User: A tyrosine sits among aliphatic and basic residues on the strands of a Bacillus YopX family protein, at the site for my minibinder.

Target: MNTAYRVWDGEQMHYWHDEGISLTIKNDGSWFLWHEFGGGCVVSNDDKDAALMWGAGEKDKDGWEIYERDVAKFSFYDEGENIRFMHIVFEGSGFKMKEIYRNYWLEKNNGVLRIKRGIQTDHKGTLQELYKSNEFYSMEVIGDVYRNPELLKVGE

Starting binder: NKLIEKIMKAKNELELEILVAMLLQELEEESDDDDDDDDDFEIISPKDGDHWGVYIFNSKGEEILQ

Structure prediction before any mutation:
Amino acid sequence: MNTAYRVWDGEQMHYWHDEGISLTIKNDGSWFLWHEFGGGCVVSNDDKDAALMWGAGEKDKDGWEIYERDVAKFSFYDEGENIRFMHIVFEGSGFKMKEIYRNYWLEKNNGVLRIKRGIQTDHKGTLQELYKSNEFYSMEVIGDVYRNPELLKVGE
Amino acid sequence: NKLIEKIMKAKNELELEILVAMLLQELEEESDDDDDDDDDFEIISPKDGDHWGVYIFNSKGEEILQ
Repeated sequence: MNTAYRVWDGEQMHYWHDEGISLTIKNDGSWFLWHEFGGGCVVSNDDKDAALMWGAGEKDKDGWEIYERDVAKFSFYDEGENIRFMHIVFEGSGFKMKEIYRNYWLEKNNGVLRIKRGIQTDHKGTLQELYKSNEFYSMEVIGDVYRNPELLKVGE
Repeated sequence: NKLIEKIMKAKNELELEILVAMLLQELEEESDDDDDDDDDFEIISPKDGDHWGVYIFNSKGEEILQ
């Protein structure tokens, strides 16, 4: 397991690979993010707007690390291309994927696009199990719940 | 109606796919809850120039344009 993490401070995202950033986690589960060279504390779990997110240990199609609370588009093969938009969450013993919209099948023929509506449902396995199964052929992180809240709301 | 206009003007496949998902979700909120996982809706979008055409039909074959 890698030590990838990121922290939302309420305004911007901080990553484990950012220069001079360190994360401390105490035995009671409290944590704080601090800047080593005179920056002091950036944010801690005491801030109600702050969130600590762990990397899932998998990468999307462009090589970007996948994190908790990412929103991603998955392209499955299921008698045709099936498109699922899923929110990555850590639950129980693994990273799970919860659909944020109804999935659909996408078919392109001679410049005509056909859409067949599916049912919104949560994926039954973990992200790691899905990566081993070869059930999908593309996964792309399109945002996260903190920087892209509009993805979680039907357009209005 | 705004979603259909955005879909027609989508410039890349990802934008189109996201907007389609949002449209399908919005249509579910407006229909009654008789959804038994059938092909209730089809969007046929003949590409003509740089715009998509969007056509939506219910399970009765009636066009539900929005």

How are mutations to the binder judged?

Model: Each step builds on the current lead, initially the starting binder, and is compared with it. Structures and effects alike come from computer prediction, with nothing measured in a lab.

User: Leu3, in the first helix, has no lasting target contact. Does p.Leu3Met favour binding or disfavour it?

Model: Neither, the prediction suggests. Methionine makes no lasting contact either, so the starting binder stays.

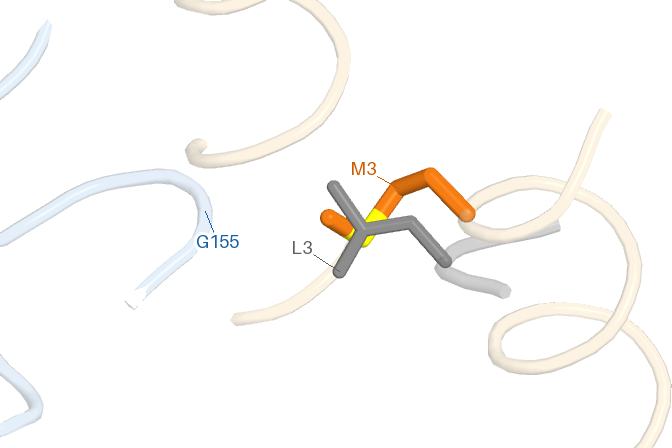
Binder p.Leu3Met near target Gly155, with the old side chain gray, the new orange and target residues blue. Here and below, any dashes link polar atoms that lie close in one sampled model; some don't hold up in repeat predictions, and the text doesn't count them.

User: In the second helix, Glu13 salt-bridges target Lys108 and Leu14 touches target Ile142, while strand residue Ile44 meets target Val112. Do p.Glu13Asp, p.Leu14Phe and p.Ile44Val weaken or strengthen the grip?

Model: They greatly weaken the predicted grip. No reliable complex emerges, so the cause is unclear.

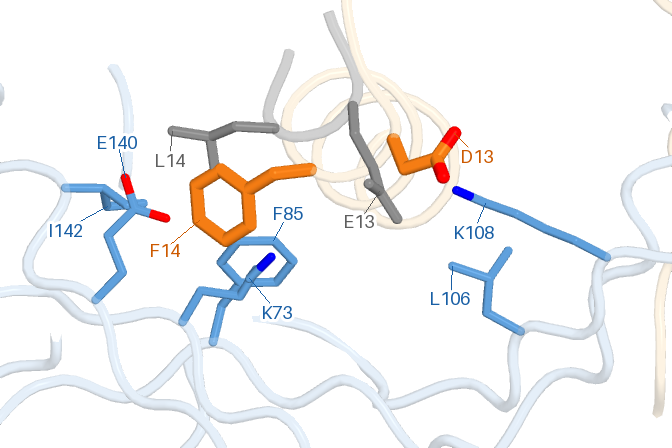
Binder p.Glu13Asp and p.Leu14Phe overlaid on the earlier pose, near target Lys108 and Ile142.

User: I'm thinking about p.Leu3Phe, p.Leu24Val and p.Asp40His. Leu3 is free of the target, Leu24 rests against target Tyr104 and Ile115, and loop residue Asp40 grazes target Arg117. Worth it?

Model: Probably not; binding is predicted to fall. The placement is uncertain, though valine may fall short of that hydrophobic patch.

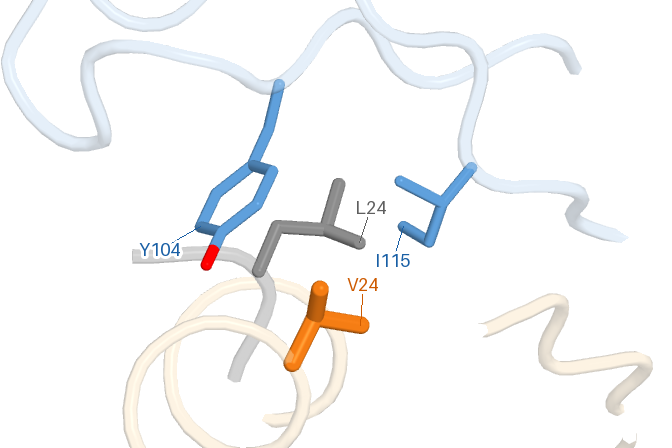
Binder p.Leu24Val beside target Tyr104 and Ile115.

User: Val20 touches target Tyr104 and Ile115, Glu28 salt-bridges target Arg102, and Glu29 has no steady partner. Is the p.Val20Ala, p.Glu28Leu, p.Glu29Met variant worse at binding than the current lead?

Model: Yes, it is predicted to be worse. Ala20 keeps only target Ile115, Leu28 meets target Asn103 and Arg117, and Met29 reaches target Val154. These contacts may not repay the lost salt bridge and tyrosine packing.

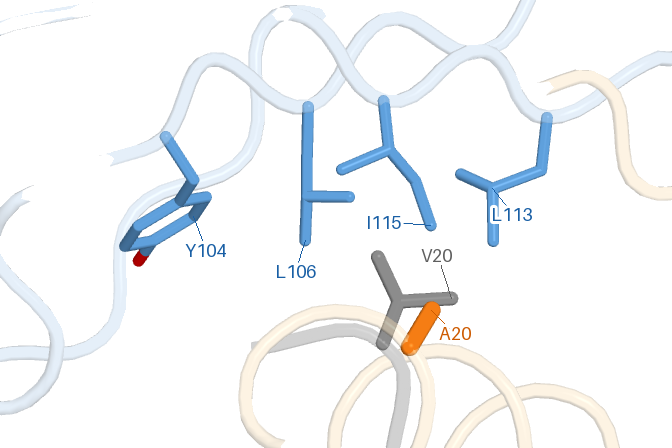
Binder p.Val20Ala beside target Tyr104 and Ile115.

User: In the binder's loops, Asp35 lacks a partner, Lys47 brushes target Gly111, and Trp52 leans on target Leu113. Is the p.Asp35Glu, p.Lys47Gln, p.Trp52Tyr variant a weaker or stronger partner?

Model: Much weaker, it appears from the model, with no dependable pose. A smaller ring might cover the leucine less well.

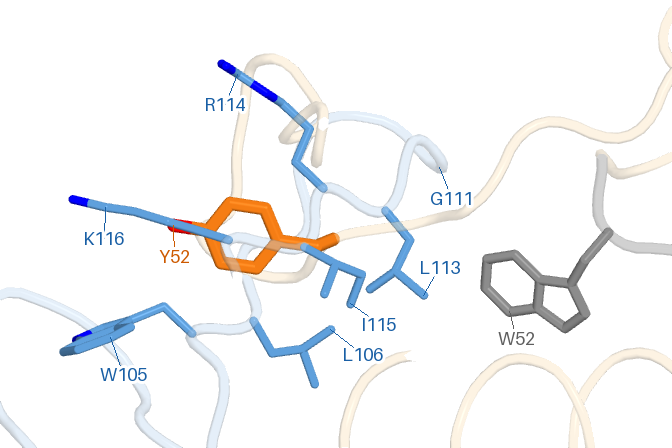
Binder p.Trp52Tyr overlaid on the earlier pose, near target Leu113.

User: Glu17 salt-bridges target Lys73 and contacts target Tyr104 and Leu106. Phe41 touches target Arg117, and Glu42 pairs with target Arg114. Do p.Glu17Trp, p.Phe41Tyr and p.Glu42Tyr favour binding or disfavour it?

Model: They disfavour it in the prediction. The new contacts are uncertain, but removing two acids that face basic residues plausibly hurts.

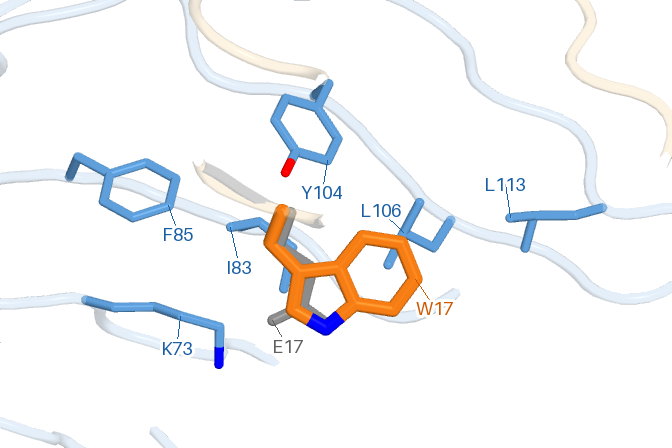
Binder p.Glu17Trp near target Lys73, Tyr104 and Leu106.

User: Glu13 and Glu28 pair with target Lys108 and Arg102, while Phe41 and Ile43 touch target Arg117 and Ile115. Do p.Glu13Val, p.Glu28Thr, p.Phe41Met and p.Ile43Leu loosen or tighten the grip?

Model: They are expected to loosen it sharply. The binder cannot be placed reliably, and losing two salt bridges may contribute.

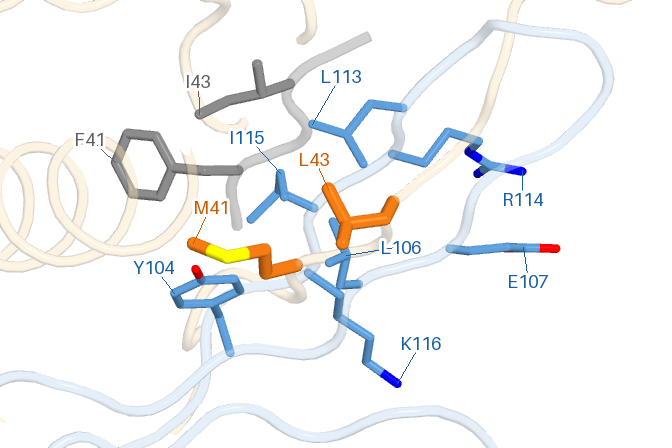
Binder p.Phe41Met and p.Ile43Leu overlaid on the earlier pose, near target Ile115.

User: I'm considering p.Ile18Gln alone. This helix residue nestles against target Phe85 and Ile142. Worth it?

Model: Probably not; predicted binding falls steeply, leaving no trustworthy pose. A polar amide likely suits those hydrophobic neighbours poorly.

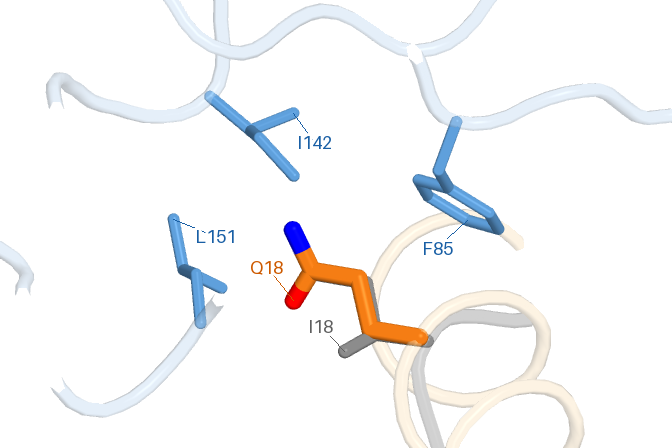
Binder p.Ile18Gln overlaid on the earlier pose, near target Phe85, Ile142 and Leu151.

User: Glu13 pairs with target Lys108, Ile44 touches target Val112, and binder Glu26 and Asp37 lack steady partners. Is the p.Glu13Leu, p.Glu26Leu, p.Asp37Glu, p.Ile44Val variant worse than the current lead?

Model: Yes, far worse in the prediction, with its position unresolved. Leucine cannot keep the salt bridge, but shortening binder Ile44 could also matter.

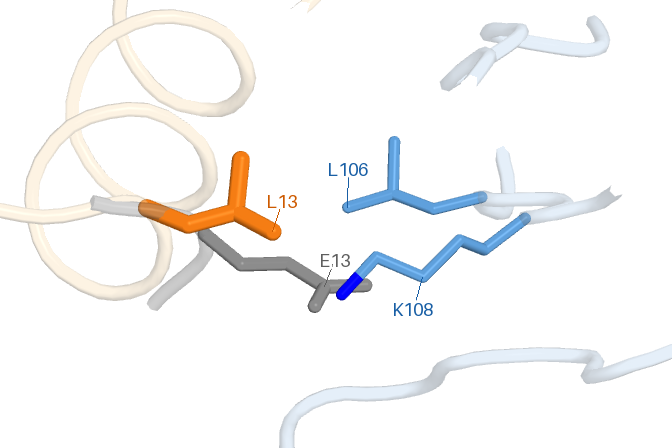
Binder p.Glu13Leu beside target Leu106 and Lys108.

User: Ile43 lies against target Ile115. Does p.Ile43Val alone make a weaker or stronger partner?

Model: A much weaker one, as modelled. No convincing complex forms, and the contacts don't explain why one carbon costs so much.

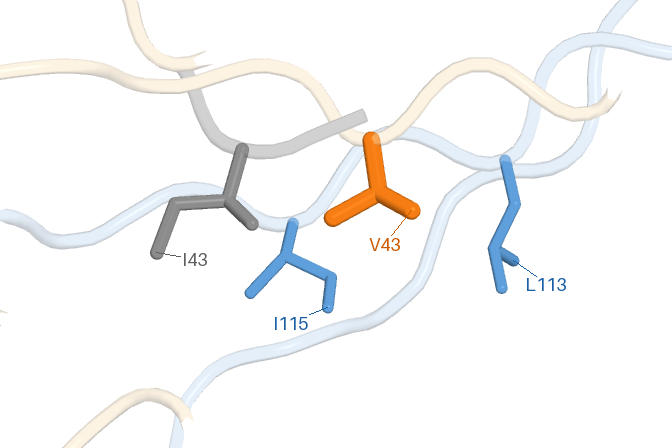
Binder p.Ile43Val beside target Leu113 and Ile115.

User: Asp39, in an acidic loop, has no steady target contact. Does p.Asp39Tyr favour binding or disfavour it?

Model: It favours predicted binding and gives the new current lead. Tyr39 only skims target Ile115, Lys116 and Arg117, so the benefit may be indirect: Ile18 gains target Tyr101 and Leu151, and Leu24 gains target Arg102, although some other helix contacts go.

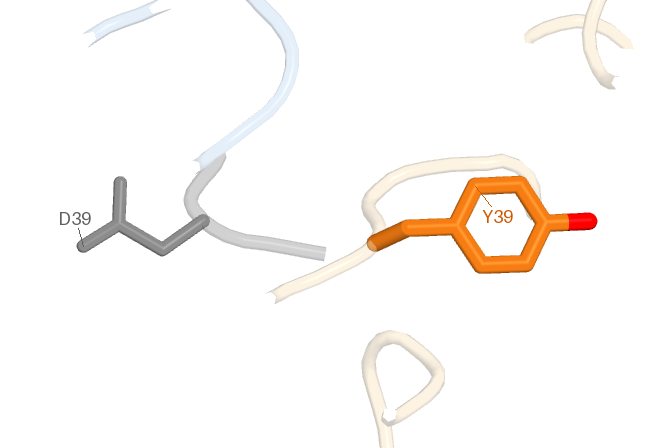
Binder p.Asp39Tyr, with the old binder overlaid on the new pose and no target residue close enough to draw.

User: Helix residue Ala21 sits against target Phe85, Tyr101 and Tyr104. Does p.Ala21Phe weaken or strengthen the grip?

Model: It weakens the computed grip severely, and no clear pose remains. There is probably no room for another ring among those three.

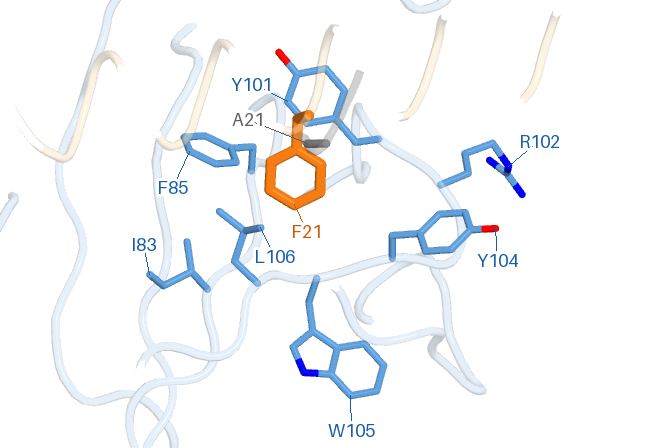
Binder p.Ala21Phe among target Phe85, Tyr101 and Tyr104.

User: How about p.Ile18Leu, p.Ala21Leu and p.Ser45Ala? Ile18 touches target Phe85, Tyr101, Ile142 and Leu151, binder Ala21 faces those three rings, and Ser45 hydrogen-bonds to target Gly111. Worth it?

Model: Probably not; a drop in binding is expected. Leu18 keeps only target Phe85 and Ile142, Leu21 trades target Tyr104 for Leu106, and Ala45 retains just the backbone hydrogen bond. The leucines may fit the aromatic patch less closely.

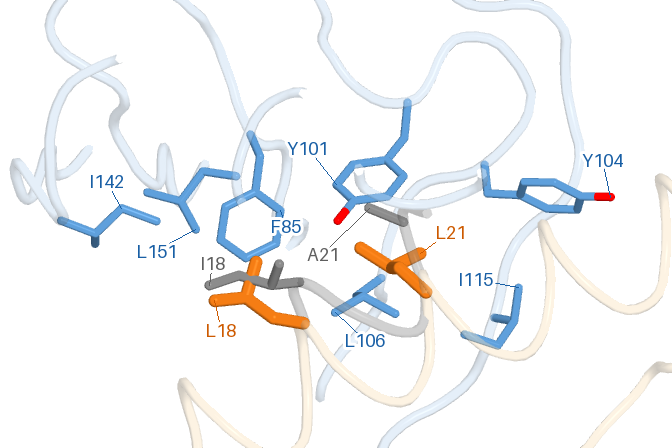
Binder p.Ala21Leu and p.Ile18Leu near target Phe85, Tyr101 and Ile142.

User: Ala21 faces the rings, and Gln25 touches target Tyr101 and Val154 and bonds to target Arg102's backbone. Tyr39 skims the target strand, and Asp40 meets target Lys116. Is the p.Ala21Glu, p.Gln25Arg, p.Tyr39Arg, p.Asp40Glu variant worse than the current lead?

Model: Yes, it is predicted to be far worse, without a credible pose. Burying a charge among the rings is one possible cause.

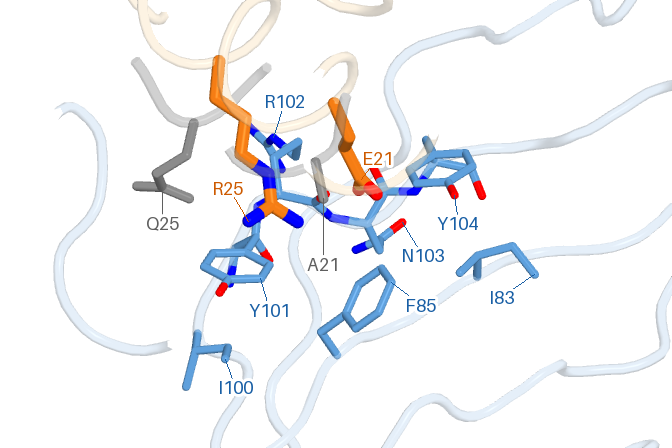
Binder p.Ala21Glu and p.Gln25Arg overlaid on the earlier pose, near target Tyr101 and Arg102.

User: With Ala21 and Gln25 placed as before, and Ser45 bonded to target Gly111, is the p.Ala21Val, p.Gln25Thr, p.Ser45Leu variant a weaker or stronger partner?

Model: Stronger, the model suggests, and it becomes the current lead. Val21 touches target Tyr101 and Tyr104, and Thr25 keeps target Val154. Leu45 lies against target Leu113 and pairs with its backbone, while binder Phe41 and Ile43 gain backbone bonds to target Arg117 and Ile115. This strand pairing may explain the gain, though no mutation is isolated.

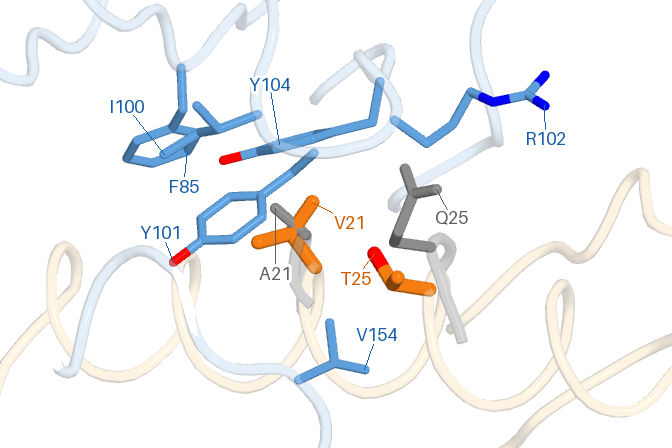
Binder p.Ala21Val and p.Gln25Thr near target Tyr101, Tyr104 and Val154.

User: Glu26 and Asp32 lack steady partners, while Tyr39 and Ile43 make backbone hydrogen bonds to target Arg117 and Ile115. Do p.Glu26Lys, p.Asp32Glu, p.Tyr39Ala and p.Ile43Ala favour binding or disfavour it?

Model: They favour it in the prediction, and all four carry forward. Only Ala43 holds a steady contact, keeping the backbone bond. The pose shifts: binder Glu17 gains target Ile115 and loses its salt bridge, and binder Ile18 gains target Tyr101 and Val154. The helix may simply sit better.

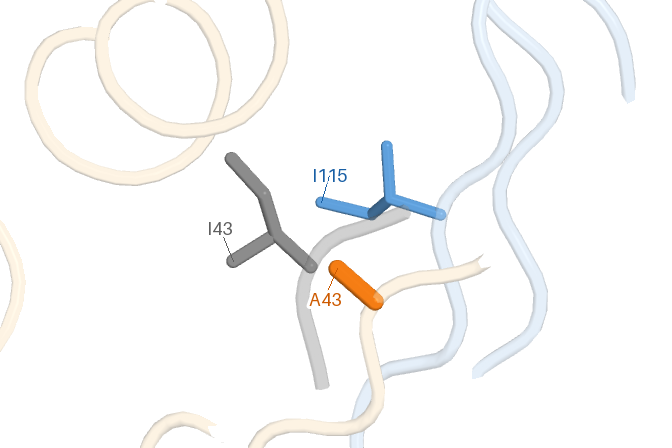
Binder p.Ile43Ala beside target Ile115.

User: Glu17 now hydrogen-bonds to target Tyr104 and rests against both it and target Ile115. Does p.Glu17Asp weaken or strengthen the grip?

Model: It greatly weakens the predicted grip. Asp17 salt-bridges target Lys73 but loses both former partners, suggesting that reach matters beyond charge.

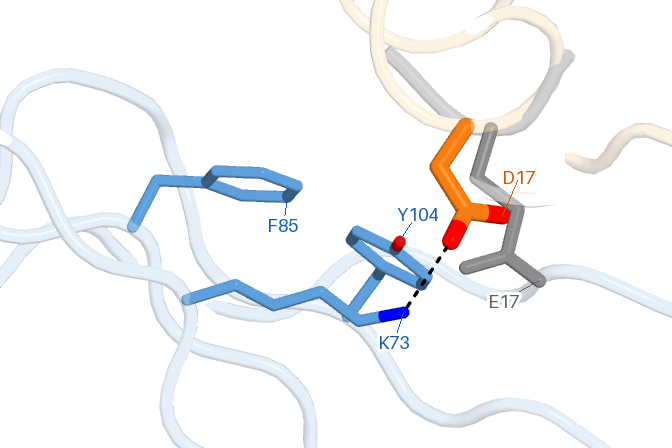
Binder p.Glu17Asp near target Lys73 and Tyr104, with the old binder overlaid on the new pose.

User: Which design comes out best?

Model: The one carrying p.Ala21Val, p.Gln25Thr, p.Glu26Lys, p.Asp32Glu, p.Asp39Ala, p.Ile43Ala and p.Ser45Leu. Its interface is confidently modelled, and its predicted binding is far better than the starting binder's.

Its sequence: NKLIEKIMKAKNELELEILVVMLLTKLEEESEDDDDDDADFEAILPKDGDHWGVYIFNSKGEEILQ

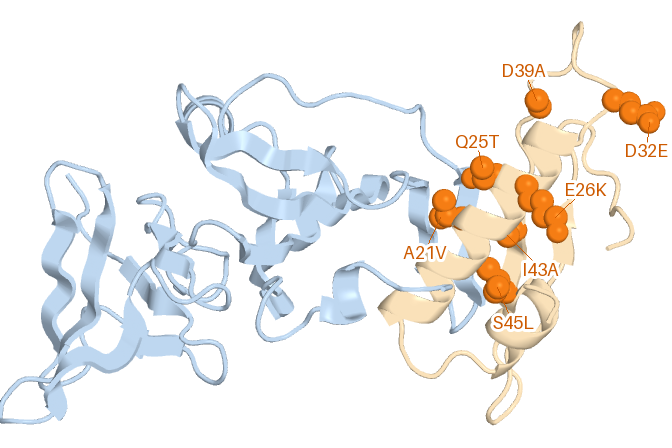
The whole complex, with the target pale blue, the binder pale orange and changed side chains as orange spheres.

User: What does this target want from a binder?

Model: The predictions favour a helix against target Phe85, Tyr101, Tyr104 and Ile115. On the binder, that means glutamate's reach at 17, hydrophobic isoleucine at 18 and a compact nonpolar residue at 21. Aspartate, glutamine and phenylalanine, respectively, are the ones to avoid there.

They also favour a strand pairing with the backbone of target Leu113 and Ile115, with leucine at binder position 45. Position 43 depends on context: valine alone hurts, yet alanine is accepted alongside other mutations once the strands pair. Binder Glu13, Val20, Leu24, Glu28 and Trp52 look worth keeping for their salt bridges and hydrophobic cover, though that evidence comes only from combined mutations.